The target was a bacterial RNA-binding protein, or possibly one domain of it: MSGLTHLIIDGSNILHAWPELRALLKRDRDAARARLIDRLAPIHDLEAIRLTLVFDGRGPELVVEHPVGPASFSIIYTPAGTTADDVIEQLVARSATPATCLVATDDQAERSTIEAAGAAWCSARELEARSATASQRQTANTARLNRQTAKTWRTPPPC

The starting binder was a 63-residue miniprotein: MRRYRFDFSGLSPVETRRLLRALRRGELGGLSSRERRAVRERFDALMDAVEFILDEYDRDRRQ

Backbone model:
Amino acid sequence: MSGLTHLIIDGSNILHAWPELRALLKRDRDAARARLIDRLAPIHDLEAIRLTLVFDGRGPELVVEHPVGPASFSIIYTPAGTTADDVIEQLVARSATPATCLVATDDQAERSTIEAAGAAWCSARELEARSATASQRQTANTARLNRQTAKTWRTPPPC
Amino acid sequence: MRRYRFDFSGLSPVETRRLLRALRRGELGGLSSRERRAVRERFDALMDAVEFILDEYDRDRRQ
């Protein structure tokens, strides 16, 4: 994956594929979506790549949000009647560098379409592993920094 | 938080899904002139939204 610039995620596909999210989806769709966004943030932060997450929506508008501020992390909600794979196909087809796009999906028809446009795909399980690895690194980095900071603060005696 | 909206009203969700599938399969010959125009307009709206998304990122990066 040398040269990856854009990780594109079929959010509706992933919500049904990851066991934690599928279970949560049965009770609360907004909670499942929020949890997925939280699980993806370490990838965005540590890999310093563009991340676009696409969910099937139910309204009359296509909506784009940036939950952390910069355009590098985008959430797209499709309008009713248009699916996440419709949007993803066009994101890849209109990319200046489709060969640097990676689409996370288990849908075989979607995989065939994005391959024809020059992009790569990874499975939902591979995305889950990538998320877990990034999260573990972030936790380890934080623990390391906290130990270093605690040593520094305990040094000065009052006198 | 920045939030953008692109209006896709003009076709029902059921009509949209049927017509986009017909477009993908190249099966437009059975559609009326109204239906062909409607699906082209919906596709153009999707294209405009995607171009905005891609352009916004490139613009943000230059800052």
């Amino acid at each position: 994956m040398s040269g990856l610039t854009h990780l594109i995620i079929d959010g509706s596909n992933i919500l049904h594929a990851w066991p934690e999210l599928r279970a949560l989806l049965k009770r609360d769709r907004d909670a499942a979506r929020a949890r997925l966004i939280d699980r993806l943030a370490p990838i965005h932060d540590l890999e310093a790549i563009r991340l676009t997450l696409v969910f099937d929506g139910r309204g009359p508008e296509l909506v784009v949000e940036h939950p952390v501020g910069p355009a590098s992390f985008s959430i797209i909600y499709t309008p009713a009647g248009t699916t996440a794979d419709d949007v993803i196909e066009q994101l890849v087809a209109r990319s200046a560098t489709p060969a640097t796009c990676l689409v996370a999906t288990d849908d075989q028809a979607e995989r065939s379409t994005i391959e024809a446009a020059g992009a790569a795909w990874c499975s939902a399980r591979e995305l889950e592993a990538r998320s877990a690895t990034a999260s573990q690194r972030q936790t380890a980095n934080t623990a390391r920094l906290n130990r270093q900071t605690a040593k520094t603060w305990r040094t000065p005696p009052p006198c | 938080m920045r939030r953008y909206r692109f209006d896709f009203s003009g076709l029902s969700p059921v009509e949209t899904r049927r017509l986009l599938r017909a477009l993908r399969r190249g099966e437009l010959g059975g559609l009326s002139s109204r239906e062909r125009r409607a699906v082209r307009e919906r596709f153009d709206a999707l294209m405009d939204a995607v171009e905005f998304i891609l352009d916004e990122y490139d613009r943000d990066r230059r800052q």

The site combined an exposed strand edge with a neighbouring helix. The binder's Arg2, Tyr4, Phe6 and Phe8 made backbone hydrogen bonds along that edge and its flanking loops, to the target's His66, Val64, Leu62 and Pro60 respectively. The binder's second helix lay against target Gln90, Leu91 and Arg94, while its first helix met the target loop around Ala80. All structures and effects here were computed, by modelling interfaces and comparing them, and none was measured. Each variant carried binder replacements made in the parent, meaning the best design so far.

## Variant 1: position 54

Changing leucine 54 to lysine was predicted to weaken binding. In the binder's second helix, Leu54 had rested against target Leu91 and Arg94. The variant could not be placed reliably on the target, but a positive charge plausibly sat poorly between a hydrophobic leucine and a positive arginine.

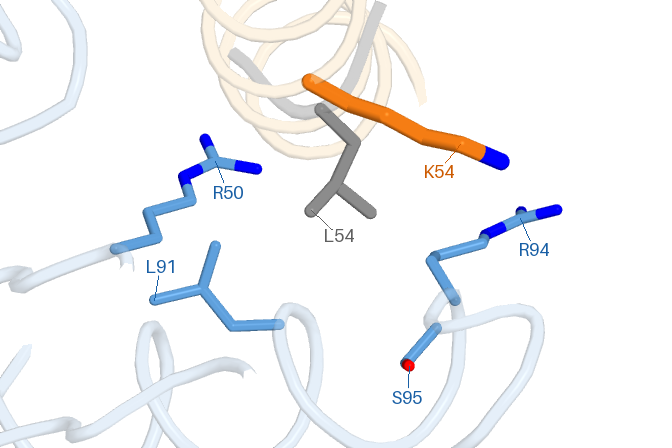
Leucine 54 to lysine, with the old side chain gray, the new one orange, and target Arg50, Leu91, Arg94 and Ser95 blue. Here and below, any dashes link polar atoms that lie close in one sampled model; only those that persist from model to model count as bonds in the text.

## Variant 2: positions 4, 5 and 8

With tyrosine 4 to arginine, arginine 5 to valine and phenylalanine 8 to leucine, the design ranked lower. The original side chains had respectively covered target Val64, formed a salt bridge with Glu61, and touched Leu62 and Pro79. No dependable arrangement emerged, and the three effects could not be separated.

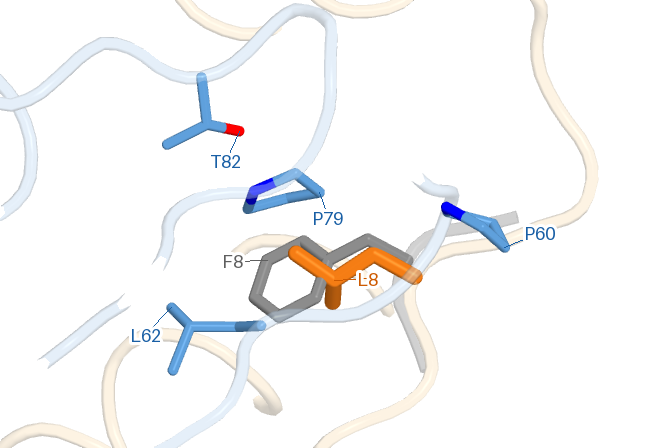
Phenylalanine 8 to leucine, near target Pro60, Leu62, Pro79 and Thr82.

## Variant 3: position 4

The predicted effect of tyrosine 4 to isoleucine alone was negative. Tyr4 had met target Val64 through both backbone pairing and packing, whereas the variant's placement was uncertain. Isoleucine generally suits strands, so the loss suggested that tyrosine's broad side chain mattered here.

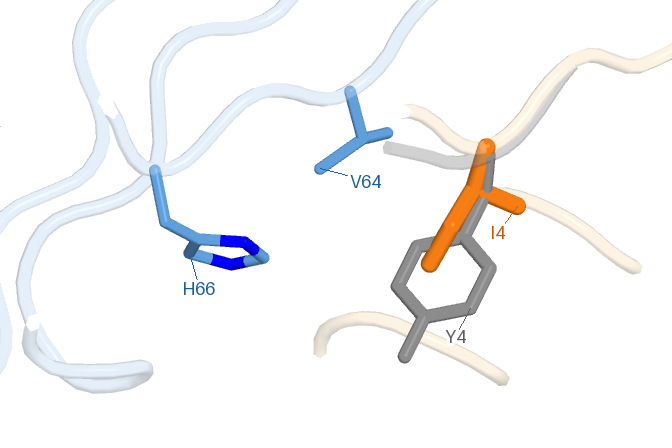
Tyrosine 4 to isoleucine, beside target Val64 and His66.

## Variant 4: position 54

Leucine 54 to phenylalanine was predicted to boost binding greatly. The ring kept leucine's contacts with target Leu91 and Arg94 and also reached Arg50 and Ser95. It probably filled this patch more completely, since a flat aromatic face can lie against both leucine and arginine side chains. Nearby, binder Met47 lost contact with target Arg94. This variant became the parent.

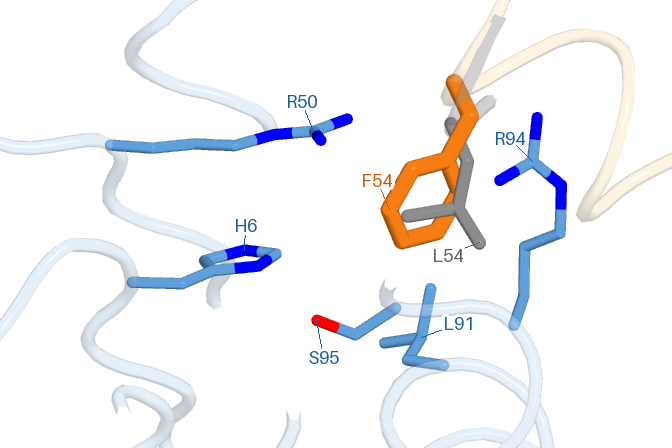
Leucine 54 to phenylalanine, among target His6, Arg50, Leu91, Arg94 and Ser95.

## Variant 5: positions 3, 20 and 54

Combining arginine 3 to methionine, leucine 20 to isoleucine and phenylalanine 54 to tyrosine made predicted binding much weaker. Met3 gave up the salt bridge to target Glu65, and position 20, in the first helix, remained marginal. Tyr54 kept the ring's contacts, reached target His6 and hydrogen-bonded to the backbone of target Leu91. These modest changes did not explain so large a loss.

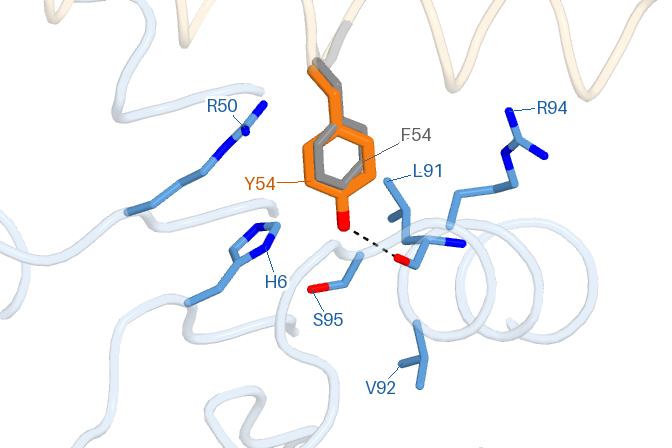
Phenylalanine 54 to tyrosine, with target His6, Arg50, Leu91 and Arg94.

## Variant 6: position 56

After glutamate 56 to threonine, the design ranked far lower. From the second helix, Glu56 had hydrogen-bonded to target His66 and touched Ala71; the shorter threonine kept only the Ala71 contact. Binder Arg2 also lost its bonds to target His66 and Gly69, suggesting that glutamate's reach helped organize this whole corner.

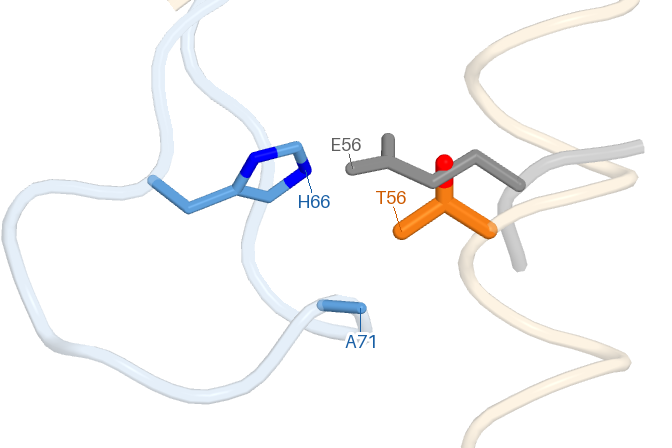
Glutamate 56 to threonine, beside target His66 and Ala71.

## Variant 7: positions 3, 43 and 54

Together, arginine 3 to histidine, phenylalanine 43 to aspartate and phenylalanine 54 to aspartate were predicted to diminish binding. His3 lost target Glu65, Asp43 lost target Gln90, and Asp54 exchanged ring packing for salt bridges with target Arg50 and Arg94. The strand pairing also slid by two residues, bringing binder Arg2 opposite target Val64. The new charge pairs apparently did not offset the disruption.

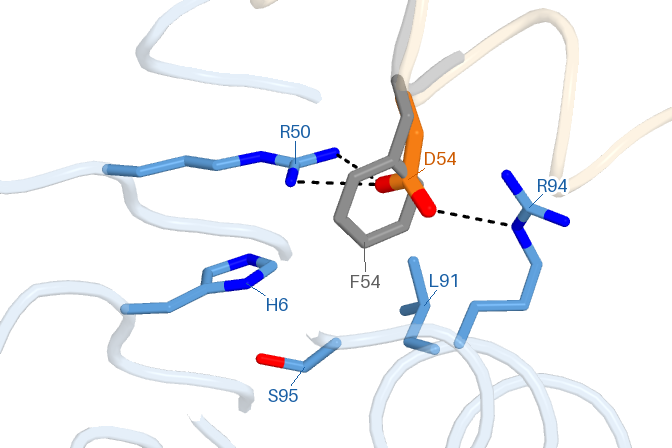
Phenylalanine 54 to aspartate, near target Arg50, Leu91 and Arg94.

## Variant 8: positions 4, 46 and 56

Tyrosine 4 to phenylalanine, leucine 46 to aspartate and glutamate 56 to glutamine had a strongly negative predicted effect. The variant had no reliable placement. It removed a hydroxyl from the residue facing target Val64, put a charge where leucine had met target Gln90, and neutralized the partner of target His66. Any of these could have contributed.

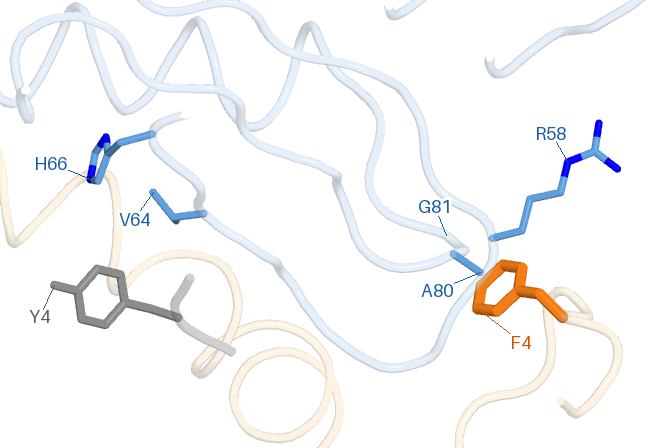
Tyrosine 4 to phenylalanine, with the variant overlaid on the parent's pose and target Val64 and His66 among the residues drawn.

## Variant 9: positions 54, 55 and 57

Predicted binding was far weaker with phenylalanine 54 to serine, aspartate 55 to threonine and tyrosine 57 to glutamate. Both rings had leaned on target Arg50, while Asp55 had only grazed target Arg94. The new complex was too uncertain to interpret, though stripping two aromatic side chains from the helix likely cost packing.

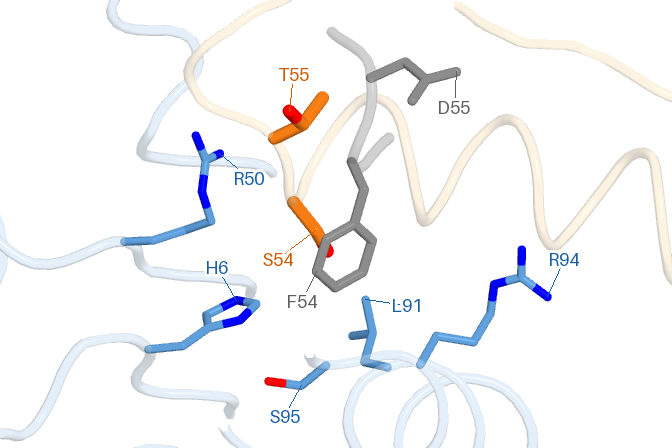
Phenylalanine 54 to serine and aspartate 55 to threonine, near target Arg50, Leu91 and Arg94.

## Variant 10: positions 7, 54 and 56

The variant carrying aspartate 7 to serine, phenylalanine 54 to valine and glutamate 56 to methionine ranked much lower. Asp7 had been peripheral, near target Pro60 and Glu61. No trustworthy geometry emerged, but valine was probably too short to replace the ring against target Leu91, and methionine lacked the carboxylate suited to target His66.

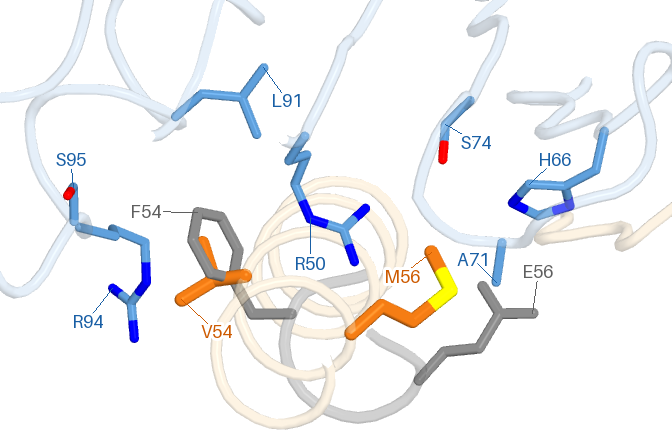
Phenylalanine 54 to valine and glutamate 56 to methionine, with target Arg50, His66, Ala71, Leu91 and Arg94.

## Variant 11: position 2

On its own, arginine 2 to glutamine was predicted to weaken binding. Just ahead of the binder's strand, Arg2 had lain against target His66 and hydrogen-bonded to the backbones of His66 and Gly69. Glutamine merely brushed the target from Val64 to His66, perhaps lacking the length and hydrogen-bond donors to hold that loop.

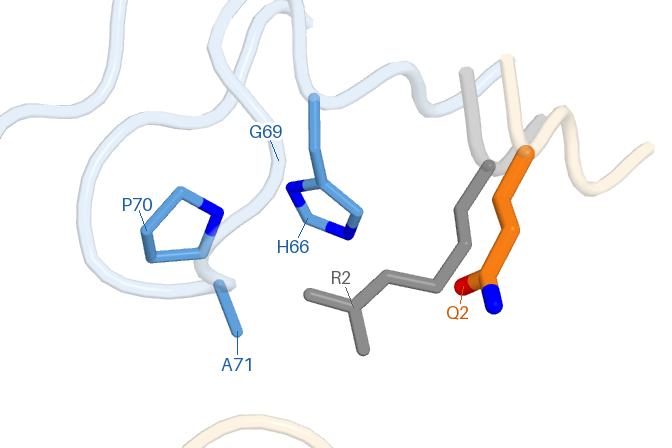
Arginine 2 to glutamine, beside target His66, Gly69, Pro70 and Ala71.

## Variant 12: positions 1, 13 and 54

For methionine 1 to glutamine, proline 13 to valine and phenylalanine 54 to tyrosine, the predicted effect was negative. Gln1 lost methionine's packing against target Glu65, His66 and Pro67, and Val13 only skimmed target Ala80, where proline had rested. Tyr54 again bonded to the backbone of target Leu91. Tyrosine was never tested alone there, so its own effect remained unclear.

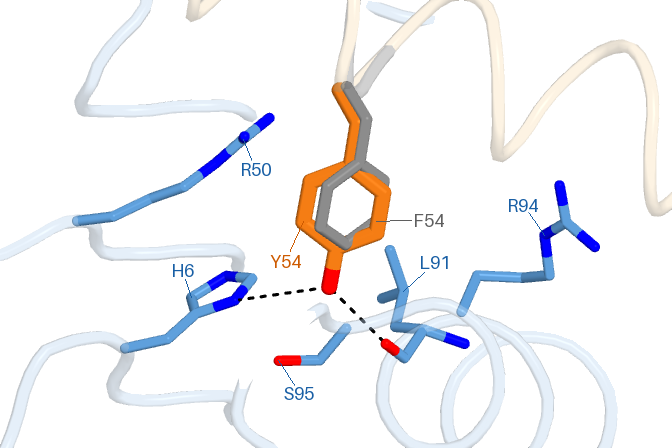
Phenylalanine 54 to tyrosine, among target His6, Arg50, Leu91, Arg94 and Ser95.

## Variant 13: positions 3, 17 and 41

Arginine 3 to valine, arginine 17 to glutamate and glutamate 41 to arginine left predicted binding essentially unchanged. Val3 still touched target Glu65, without the salt bridge or the contact with target Val63. Helical positions 17 and 41 had little or no target contact before or after. The salt bridge therefore seemed dispensable, but the parent was retained.

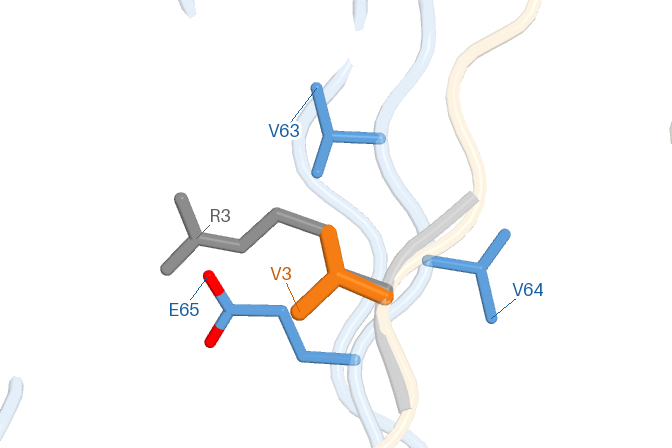
Arginine 3 to valine, alongside target Val63, Val64 and Glu65.

## Variant 14: position 2

Changing arginine 2 to phenylalanine was predicted to diminish binding sharply. Phe2 paired with target Val64 instead of holding His66 and Gly69, and binder Arg3 moved from target Glu65 to Glu61. The strand had slipped, possibly because a nonpolar ring could not reproduce arginine's hydrogen bonding to the loop.

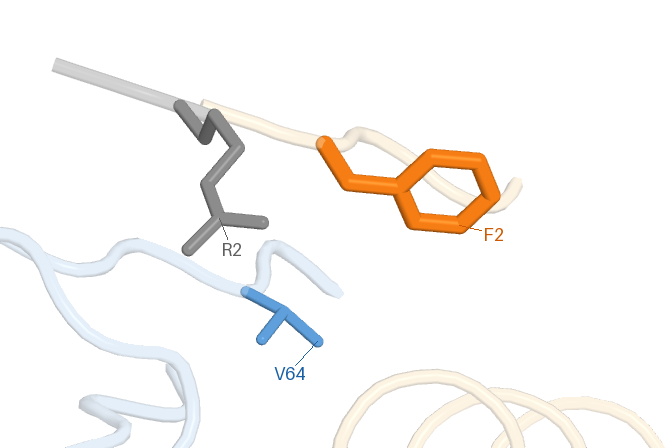
Arginine 2 to phenylalanine, near target Val64, with the parent overlaid on the new pose.

## Variant 15: positions 3, 43 and 47

With arginine 3 to valine, phenylalanine 43 to threonine and methionine 47 to serine, predicted binding was stronger. Val3 again touched target Glu65 without a salt bridge, while the smaller second-helix residues largely withdrew from target Gln90. Binder Ser9 gained a backbone hydrogen bond to target Pro60, and binder Leu20 settled against target Thr82. Less bulk may have let the binder seat better, although no single replacement could be credited. This variant became the parent.

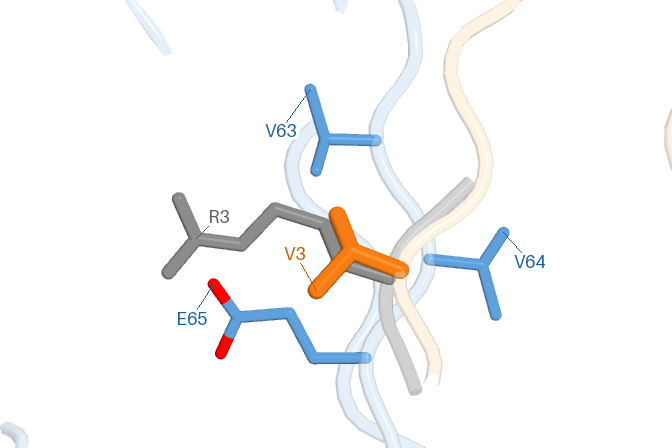
Arginine 3 to valine, with target Val63, Val64 and Glu65.

## Variant 16: positions 3, 9 and 51

Valine 3 to tyrosine, serine 9 to tyrosine and glutamate 51 to tyrosine gave a design that ranked far lower. The parent's residues had respectively touched target Glu65, bonded to Pro60 and formed a salt bridge with Arg94. Added bulk or the lost charge might have been responsible, but the variant's position was too uncertain to tell.

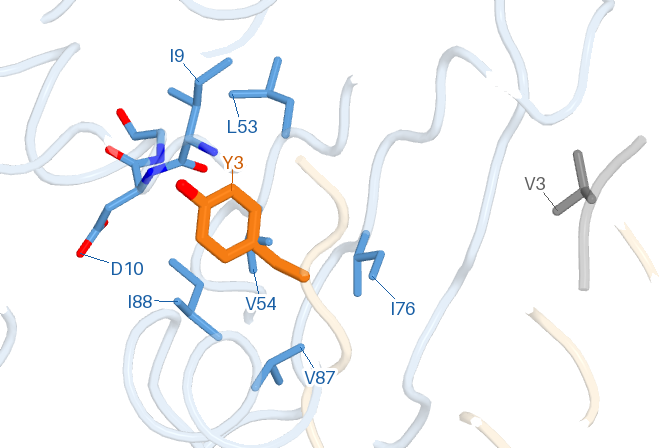
Valine 3 to tyrosine, with the variant overlaid on the parent's pose and target Ile9, Ile76 and Val87 among the residues drawn.

## Variant 17: position 57

Tyrosine 57 to tryptophan was predicted to weaken binding substantially. Both rings lay against target Arg50, Ala71 and Ser72, so the local contacts did not explain the result. Elsewhere, binder Ser9 lost its bond to target Pro60 and binder Asp55 its salt bridge to target Arg94, hinting that the larger ring disturbed the overall fit.

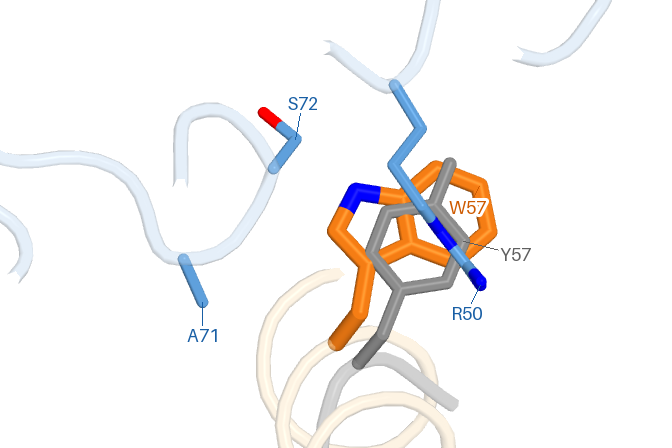
Tyrosine 57 to tryptophan, against target Arg50, Ala71 and Ser72.

## The resulting design

Variant 15 was the best overall and ranked far higher than the start. It carried arginine 3 to valine, phenylalanine 43 to threonine, methionine 47 to serine and leucine 54 to phenylalanine.

Its sequence was: MRVYRFDFSGLSPVETRRLLRALRRGELGGLSSRERRAVRERTDALSDAVEFIFDEYDRDRRQ

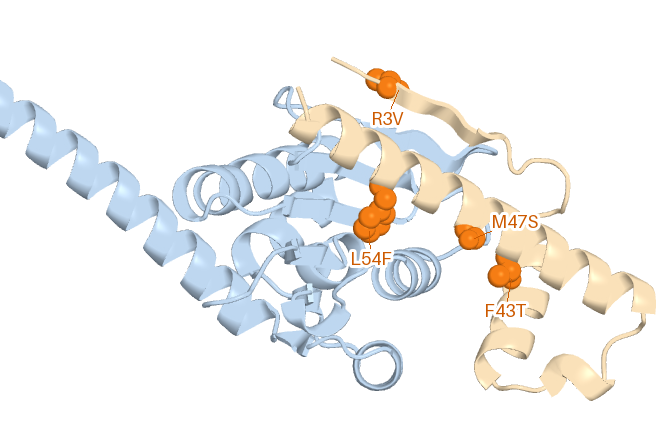
The final complex, with the target pale blue, the binder pale orange and side chains that differ from the start as orange spheres.

## What the predictions favored

Along the target's strand edge, the predictions favored backbone pairing through binder Arg2, Tyr4, Phe6 and Phe8, with the aromatic side chains covering target Val64 and Leu62. Position 2 did best with a long hydrogen-bond donor reaching target Gly69, while position 3 tolerated a small, uncharged valine.

On the binder's second helix, the clearest gain came from phenylalanine at 54, against target Arg50, Leu91, Arg94 and Ser95. The predictions also favored glutamate at 56 for target His66, tyrosine at 57, and, in combination with Val3, small polar residues at 43 and 47.

The single replacements argued against glutamine or phenylalanine at 2, isoleucine at 4, lysine at 54, threonine at 56 and tryptophan at 57. Every combination that gave up Phe54 also ranked lower, even when it added hydrogen bonds or salt bridges, as did both variants in which the strand pairing slipped.